Nanobody recognition of a calponin-homology domain of Fimbrin-2

The target is a calponin-homology (CH) domain of Fimbrin-2 from Arabidopsis thaliana, a member of a family of actin-bundling proteins. The site considered here is a largely helical surface bordered by loop residues, with a mixture of nonpolar, polar and charged side chains.

Target sequence: EITDADILEWANAKVRNNGCKTRMYSFRDKSLSDGVFFLELLSSVQPRSVNWSLVTNGVTDEEKKMNATYVISIARKLGCSIFLLPEDIIEVNQKMMLTLTASIMYWTL

The binder is a 115-residue nanobody (VHH), with this starting sequence: QLQLVESGGGLVQAGGSMRLSCAASRNIAWYMWGWHRQAPGKQRELVAKILEDHPIYADSVKGRFTISRDNTKNTVYLQMNSLKVEDTAVYYCAATSYFSEDEYWGQGTQVTVSS

The two are predicted to dock like this:
């Protein structure tokens, strides 16, 4: 049986094993709001899925929304089951952060 | 390769409006689209960019310009309202791929705003 903690560790291990230094401390981690962790995760599970020149600094709300929109677009293109909005990432909605992470994990299986 | 052709430029009086079009040779999904401009003797600058349906604008054009896209026509638009003499420039359409570092540019269209 797969738990929320297993999903969290899976995601962090994927990003770490790809050489990235970012980490998700919980599904409520406010640092998720700029979308960068999820872009690192997507890059980790599918080579060349992310064009880093399109990624904003994630400082302003507009920048965060562009990154969040990009996360969802990539995940959808890969075939992940995506049922969240960019706003869910920006607001760090705990249930949606878990759902997004799990959707990516199950896609890799 | 993706080919971009701008159109719609020309001469317009200050305060007027103009719509630029950028026709793409292929489907416009999976690209971030932008409009840039270069005034004589100045560096090319971003005017607007759009990823999916989310635009970002340069401060100098916020509230006056609108970028949009029509996937069924493979076309990206720049609606320019309340034009100022300082908007005079060659306007370029650009596309950057979601999945590669490839960047594509049109040949440019001249916009001249007379006082």
């Amino acid at each position: 049986e797969i738990t929320d903690a297993d999903i969290l560790e899976w995601a962090n291990a994927k990003v770490r094993n790809n050489g990235c230094k970012t980490r998700m401390y919980s599904f409520r981690d406010k640092s998720l709001s700029d979308g960068v962790f999820f872009l690192e995760l997507l890059s980790s599970v599918q080579p060349r899925s992310v064009n880093w020149s399109l990624v904003t600094n994630g400082v302003t709300d507009e920048e965060k929304k562009m990154n969040a929109t990009y996360v969802i677009s990539i995940a959808r293109k890969l075939g992940c089951s995506i049922f969240l909005l960019p706003e869910d990432i920006i607001e760090v909605n705990q249930k949606m952060m878990l759902t997004l992470t799990a959707s990516i994990m199950y896609w890799t299986l | 390769q993706l080919q971009l052709v701008e159109s719609g430029g020309g001469l317009v009086q200050a305060g007027g409006s103009m719509r630029l079009s950028c026709a793409a040779s292929r489907n416009i999904a999976w690209y971030m689209w932008g409009w840039h401009r270069q005034a004589p003797g100045k560096q090319r600058e971003l005017v607007a960019k759009i990823l999916e349906d989310h635009p970002i604008y340069a401060d100098s054009v916020k509230g006056r310009f609108t970028i949009s896209r029509d996937n069924t026509k493979n076309t990206v638009y720049l609606q320019m309202n309340s034009l100022k003499v300082e908007d005079t420039a060659v306007y370029y359409c650009a596309a950057t791929s979601y999945f590669s570092e490839d960047e594509y540019w049109g040949q440019g269209t001249q916009v001249t705003v007379s006082s």

Residues are numbered sequentially along each chain, not by an antibody numbering scheme. All structures and outcomes are computed, so statements about binding describe the predicted quality of the interface and rest on no experiment. Each mutant is made from, and compared with, the current lead, which at first is the starting nanobody.

1. Glu52Gln, in the binder's CDR2, is predicted to impair binding. The mutation removes a negative charge while keeping the side chain's shape. Neither the starting nanobody nor the mutant can be placed reliably on the target, so contacts offer no explanation. Glutamate stays.

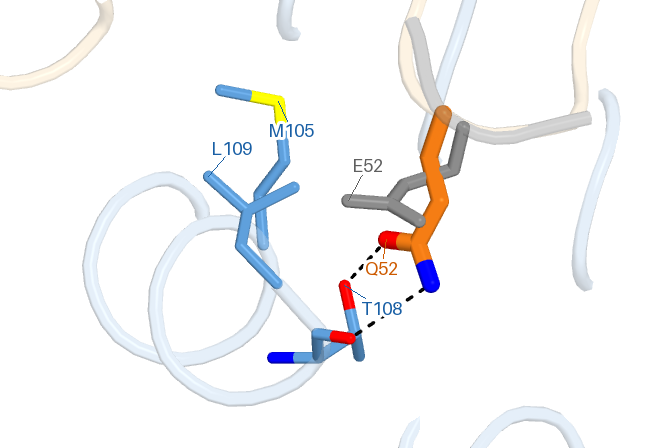
Glu52Gln near target Met105, Thr108 and Leu109, with the old binder laid onto the new pose and the old side chain in gray, the new one in orange and target residues in blue. These views use one predicted model apiece and draw its polar contacts as dashes; the text follows the consensus of the predictions, so the two can differ.

2. Met32Phe, in CDR1, underperforms in silico. A rigid aromatic ring replaces a flexible thioether chain, but the docking is uncertain both before and after, and the mutation is set aside.

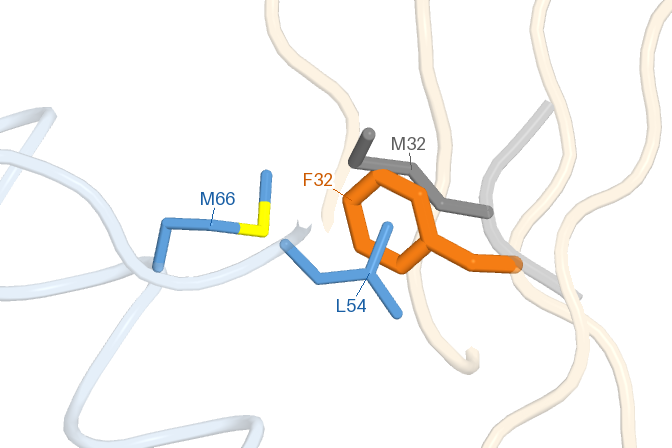
Met32Phe with target Leu54 and Met66.

3. Ile56Arg, in CDR2, is predicted to diminish binding. A compact hydrophobic side chain becomes long and positively charged. With no dependable model of either complex, the cause remains open, and isoleucine is kept.

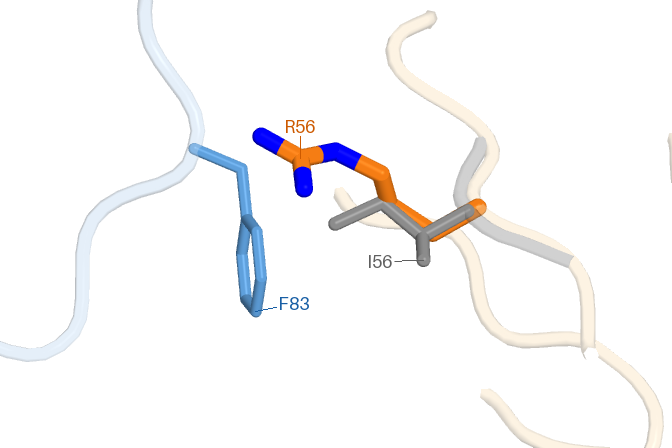
Ile56Arg near target Phe83, with the old binder superimposed on the new pose.

4. Glu52His is predicted to destabilize the complex. Exchanging this CDR2 carboxylate for an imidazole leaves the binding mode unresolved, and the starting nanobody remains the current lead.

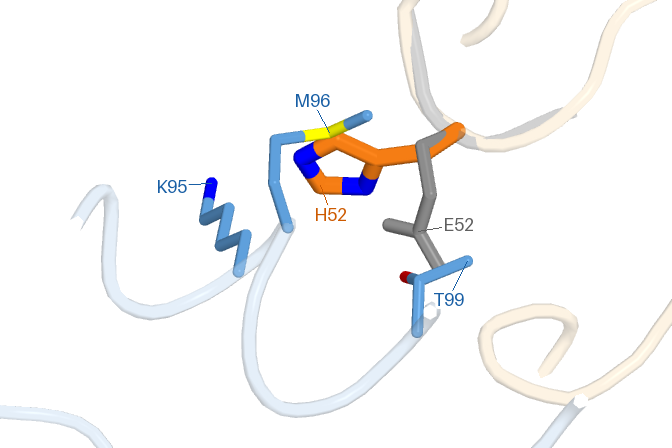
Glu52His near target Lys95, Met96 and Thr99, with the old binder superimposed on the new pose.

5. Trp30Glu, in CDR1, is predicted to boost binding greatly. The nanobody, whose placement was uncertain with tryptophan, now takes up a well-defined position, with its Glu30 resting against Lys77 on a target helix. An acidic side chain plausibly suits this basic neighbor better than a bulky indole does, although no salt bridge appears in this model. The mutant becomes the current lead.

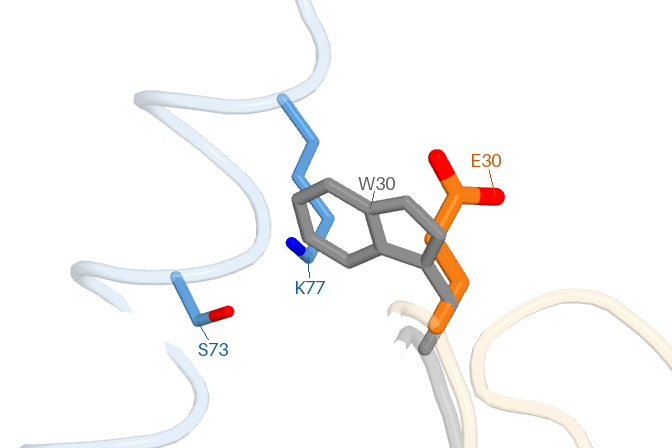
Trp30Glu with target Ser73 and Lys77.

6. Glu52Met is predicted to impair binding severely. In the current lead, binder Glu52 lies against target Thr69 and Ser73 and forms a hydrogen bond to the serine. Methionine has similar reach but is a poor acceptor, which may be why the mutant has no clear docking geometry. Glutamate is retained.

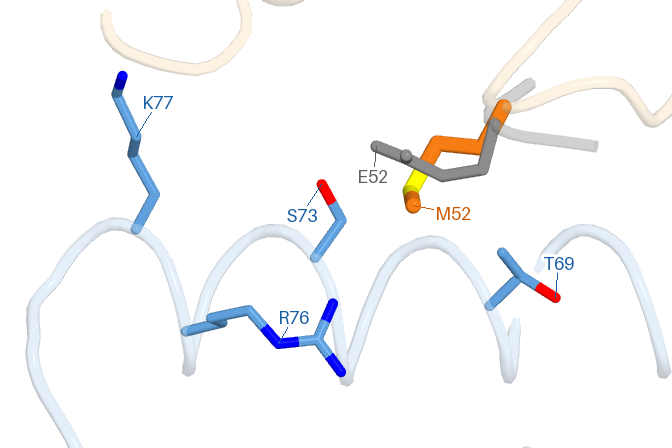
Glu52Met with target Thr69, Ser73, Arg76 and Lys77.

7. Tyr98Ile, in CDR3, underperforms by a wide margin in silico. The binder's tyrosine contacts target Tyr70 and Lys77, makes a backbone hydrogen bond to Tyr70, and pairs backbone to backbone with target Asn51. Isoleucine keeps all but the Asn51 bond and also reaches target Leu54, while binder Met32 gains contact with target Met66. Branching at the β-carbon may constrain the loop unfavorably despite the added contacts. The mutation is dropped.

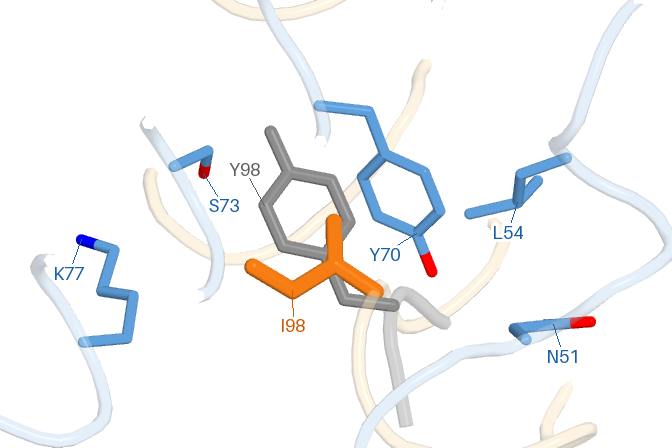
Tyr98Ile with target Asn51, Leu54, Tyr70 and Lys77.

8. Phe99Leu, also in CDR3, is predicted to destabilize the complex markedly. Binder Phe99 sits against target Ser49 and Lys77, whereas the leucine mutant cannot be docked with any certainty. Hydrophobicity alone seems insufficient here, and the broad, flat ring is kept.

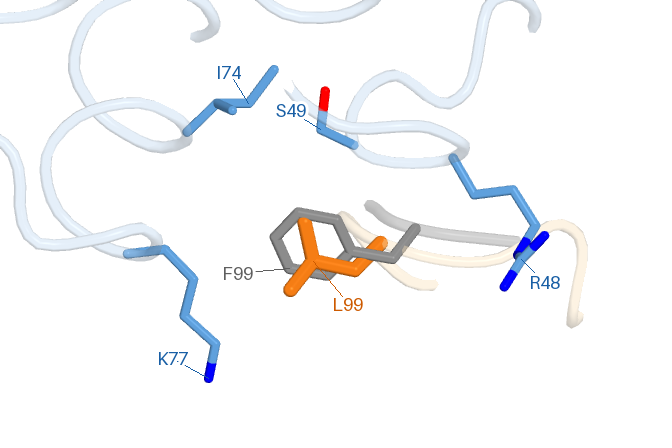
Phe99Leu with target Arg48, Ser49, Ile74 and Lys77.

9. Tyr98Lys is predicted to diminish binding sharply. Lysine touches target Leu54 and preserves the backbone hydrogen bond to target Tyr70, but gives up the tyrosine's packing and its bond to target Asn51. Binder Glu30, Glu52 and Phe99 also lose their packing against target Lys77, Ser73 and Ser49, respectively. A positive charge is probably ill suited to a partly nonpolar patch near target Lys77. The current lead stands.

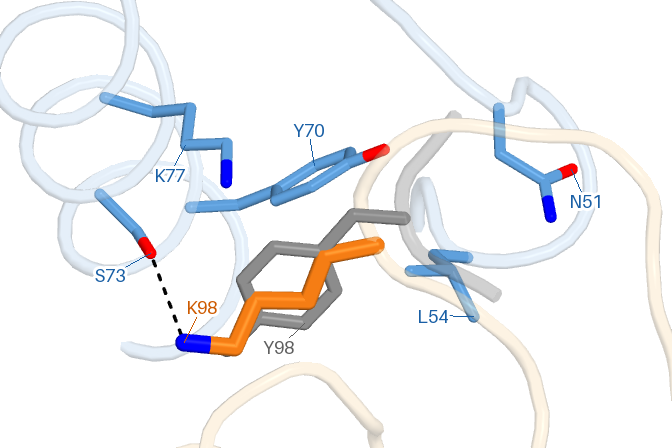
Tyr98Lys with target Asn51, Leu54, Tyr70 and Lys77.

10. His54Asn, in CDR2, leaves predicted binding essentially unchanged. Like histidine, asparagine contacts target Lys65 and Thr69 and hydrogen-bonds to the threonine, although binder Glu52 no longer packs against target Ser73. The imidazole appears dispensable, but the mutation offers no clear advantage and is not adopted.

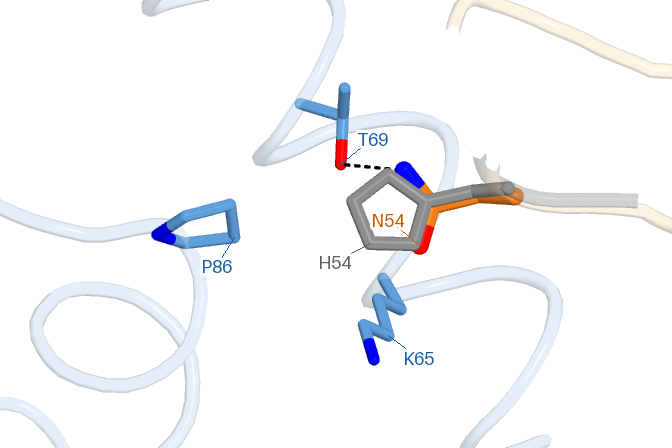
His54Asn with target Lys65, Thr69 and Pro86.

11. Phe99Tyr is predicted to impair binding substantially. The ring stays against target Lys77 but trades target Ser49 for Ile74. Packing is also lost between binder Glu52 and target Ser73, and between binder Tyr98 and target Lys77. Accommodating the added hydroxyl may shift the interface, and phenylalanine is retained.

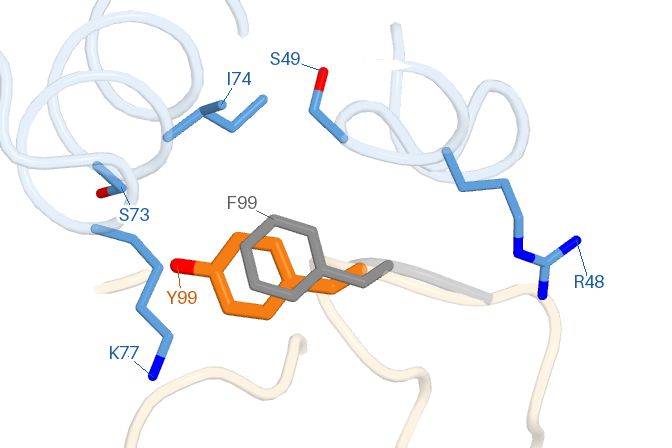
Phe99Tyr with target Ser49, Ser73, Ile74 and Lys77.

12. Leu51His, in CDR2, is predicted to destabilize the complex severely. Binder Leu51 nestles among target Met66, Thr69 and Tyr70, and with histidine the model no longer settles on a binding mode. A polar ring is probably a poor match for this largely nonpolar helical surface. The mutation is discarded.

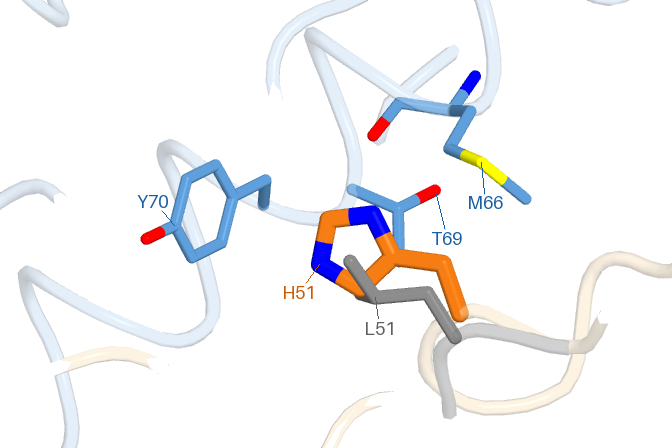
Leu51His with target Met66, Thr69 and Tyr70, the mutant laid onto the earlier design's pose.

13. Leu51Tyr underperforms heavily in silico. The leucine's well-defined contacts again give way to an unreliable placement. Taken with the histidine result, this suggests that the site prefers a compact aliphatic group to a rigid ring bearing polar atoms. Leucine stays.

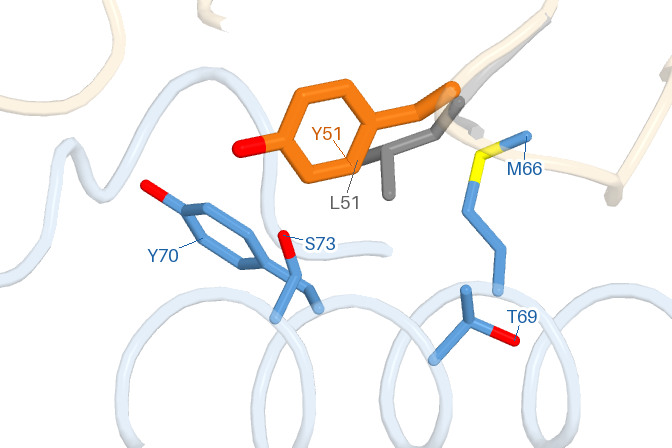
Leu51Tyr with target Met66, Thr69, Tyr70 and Ser73, the mutant laid onto the earlier design's pose.

14. His54Val is predicted to improve binding greatly. Valine forfeits the hydrogen bond to target Thr69, but still contacts target Lys65 and Thr69 and adds Met66. Elsewhere, binder Glu30 forms a salt bridge with target Lys77 and binder Phe99 reaches target Ile74, while binder Glu52 and Tyr98 stop packing against target Ser73 and Lys77, respectively. Since asparagine keeps the hydrogen bond without benefit, nonpolar contact with the methionine, together with these adjustments, seems worth more than that bond. This mutant becomes the current lead.

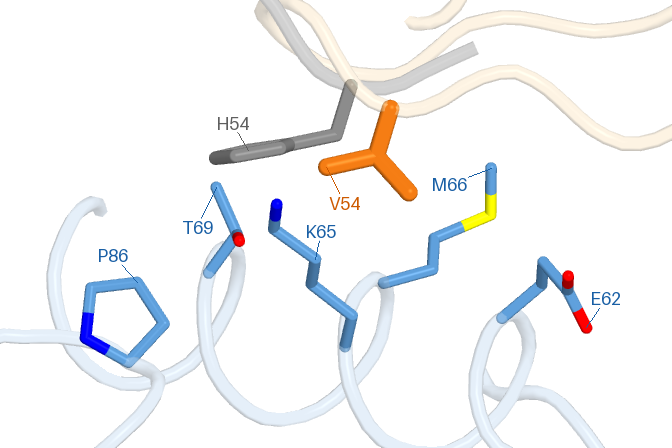
His54Val with target Glu62, Lys65, Met66 and Thr69.

15. Tyr98Met is predicted to stabilize the complex. Methionine reproduces the tyrosine's contacts in the current lead, lying against target Leu54 and Tyr70 with a backbone hydrogen bond to the latter. Binder Phe99 gains contact with target Ser73, and binder Glu30 loses its packing against target Lys77 but keeps the salt bridge. A flexible, neutral, unbranched chain may fit where isoleucine and lysine do not, though those were tested before His54Val. The mutation is carried forward.

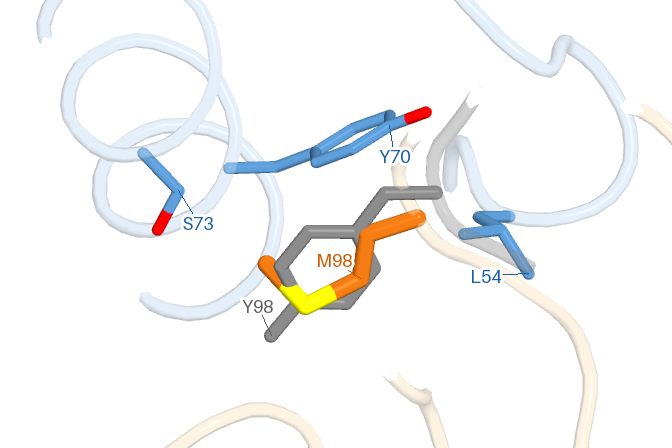
Tyr98Met with target Leu54, Tyr70 and Ser73.

16. Met32Trp is predicted to diminish binding drastically. Binder Met32 touches target Leu54, whereas the tryptophan mutant has no trustworthy docked position. The indole may be too large or rigid, a reading consistent with the earlier phenylalanine result. Methionine is kept.

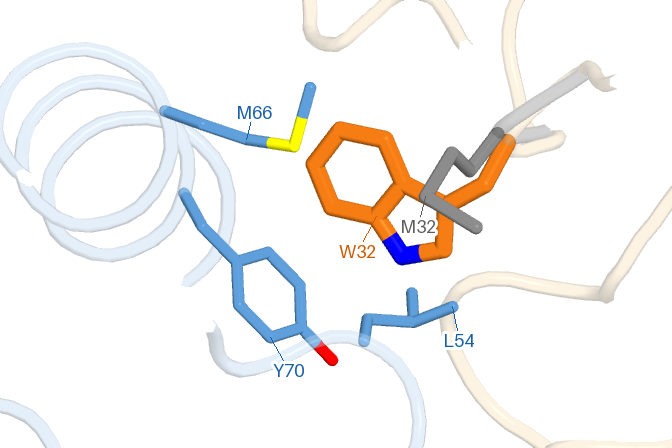
Met32Trp with target Leu54, Met66 and Tyr70, the mutant laid onto the earlier design's pose.

17. Glu52Thr underperforms considerably in silico. Threonine maintains contact with target Thr69 but loses the hydrogen bond to target Ser73, and binder Leu51 loses its contact with target Thr69. The shorter side chain probably cannot reach the serine, and the mutation is not adopted.

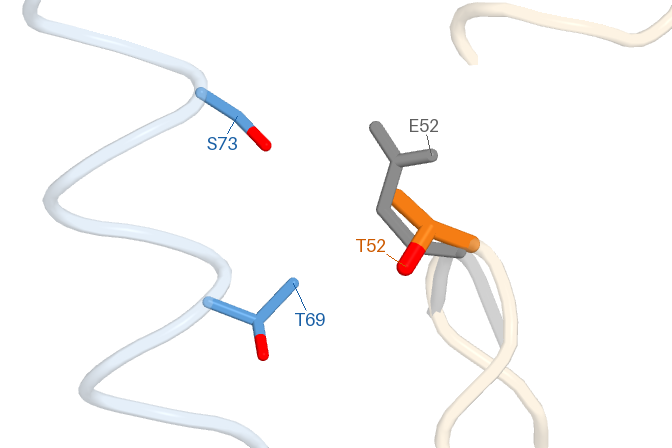
Glu52Thr with target Thr69 and Ser73.

The best design of the series is mutant 15, which combines Trp30Glu, His54Val and Tyr98Met. It far outperforms the starting nanobody in silico, and its interface is modelled with confidence.

Final sequence: QLQLVESGGGLVQAGGSMRLSCAASRNIAEYMWGWHRQAPGKQRELVAKILEDVPIYADSVKGRFTISRDNTKNTVYLQMNSLKVEDTAVYYCAATSMFSEDEYWGQGTQVTVSS

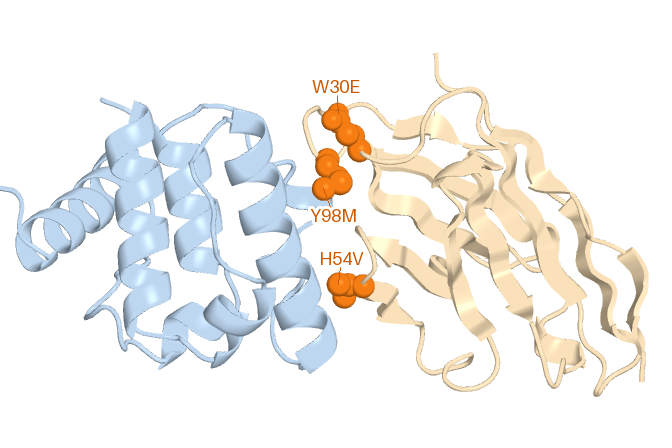
The final complex, with the target in pale blue, the binder in pale orange and the side chains that differ from the start as orange spheres.

Against this target, the predictions favor a nonpolar center with a few well-placed polar contacts. In CDR2, aliphatic Leu51, Val54 and Ile56 gather around target Met66, joined by binder Lys49. Binder Glu52 supplies a hydrogen bond to target Ser73, and glutamine, histidine, methionine and threonine all fare worse in its place. In CDR1, an acidic residue at position 30 pairs with target Lys77, while flexible Met32 meets target Leu54. In CDR3, Met98 covers target Leu54 and Tyr70, and Phe99 lies against target Ser73, Ile74 and Lys77. Binder Thr96 also touches target Leu54, and binder Ser97 and Ser100 make backbone hydrogen bonds to target Asn51, though these three positions were not varied.

The predictions disfavor tryptophan at binder position 30, aromatic rings at 32 and 51, arginine at 56, isoleucine or lysine at 98, and leucine or tyrosine at 99. At position 54, they favor a small hydrophobic side chain even at the cost of a hydrogen bond.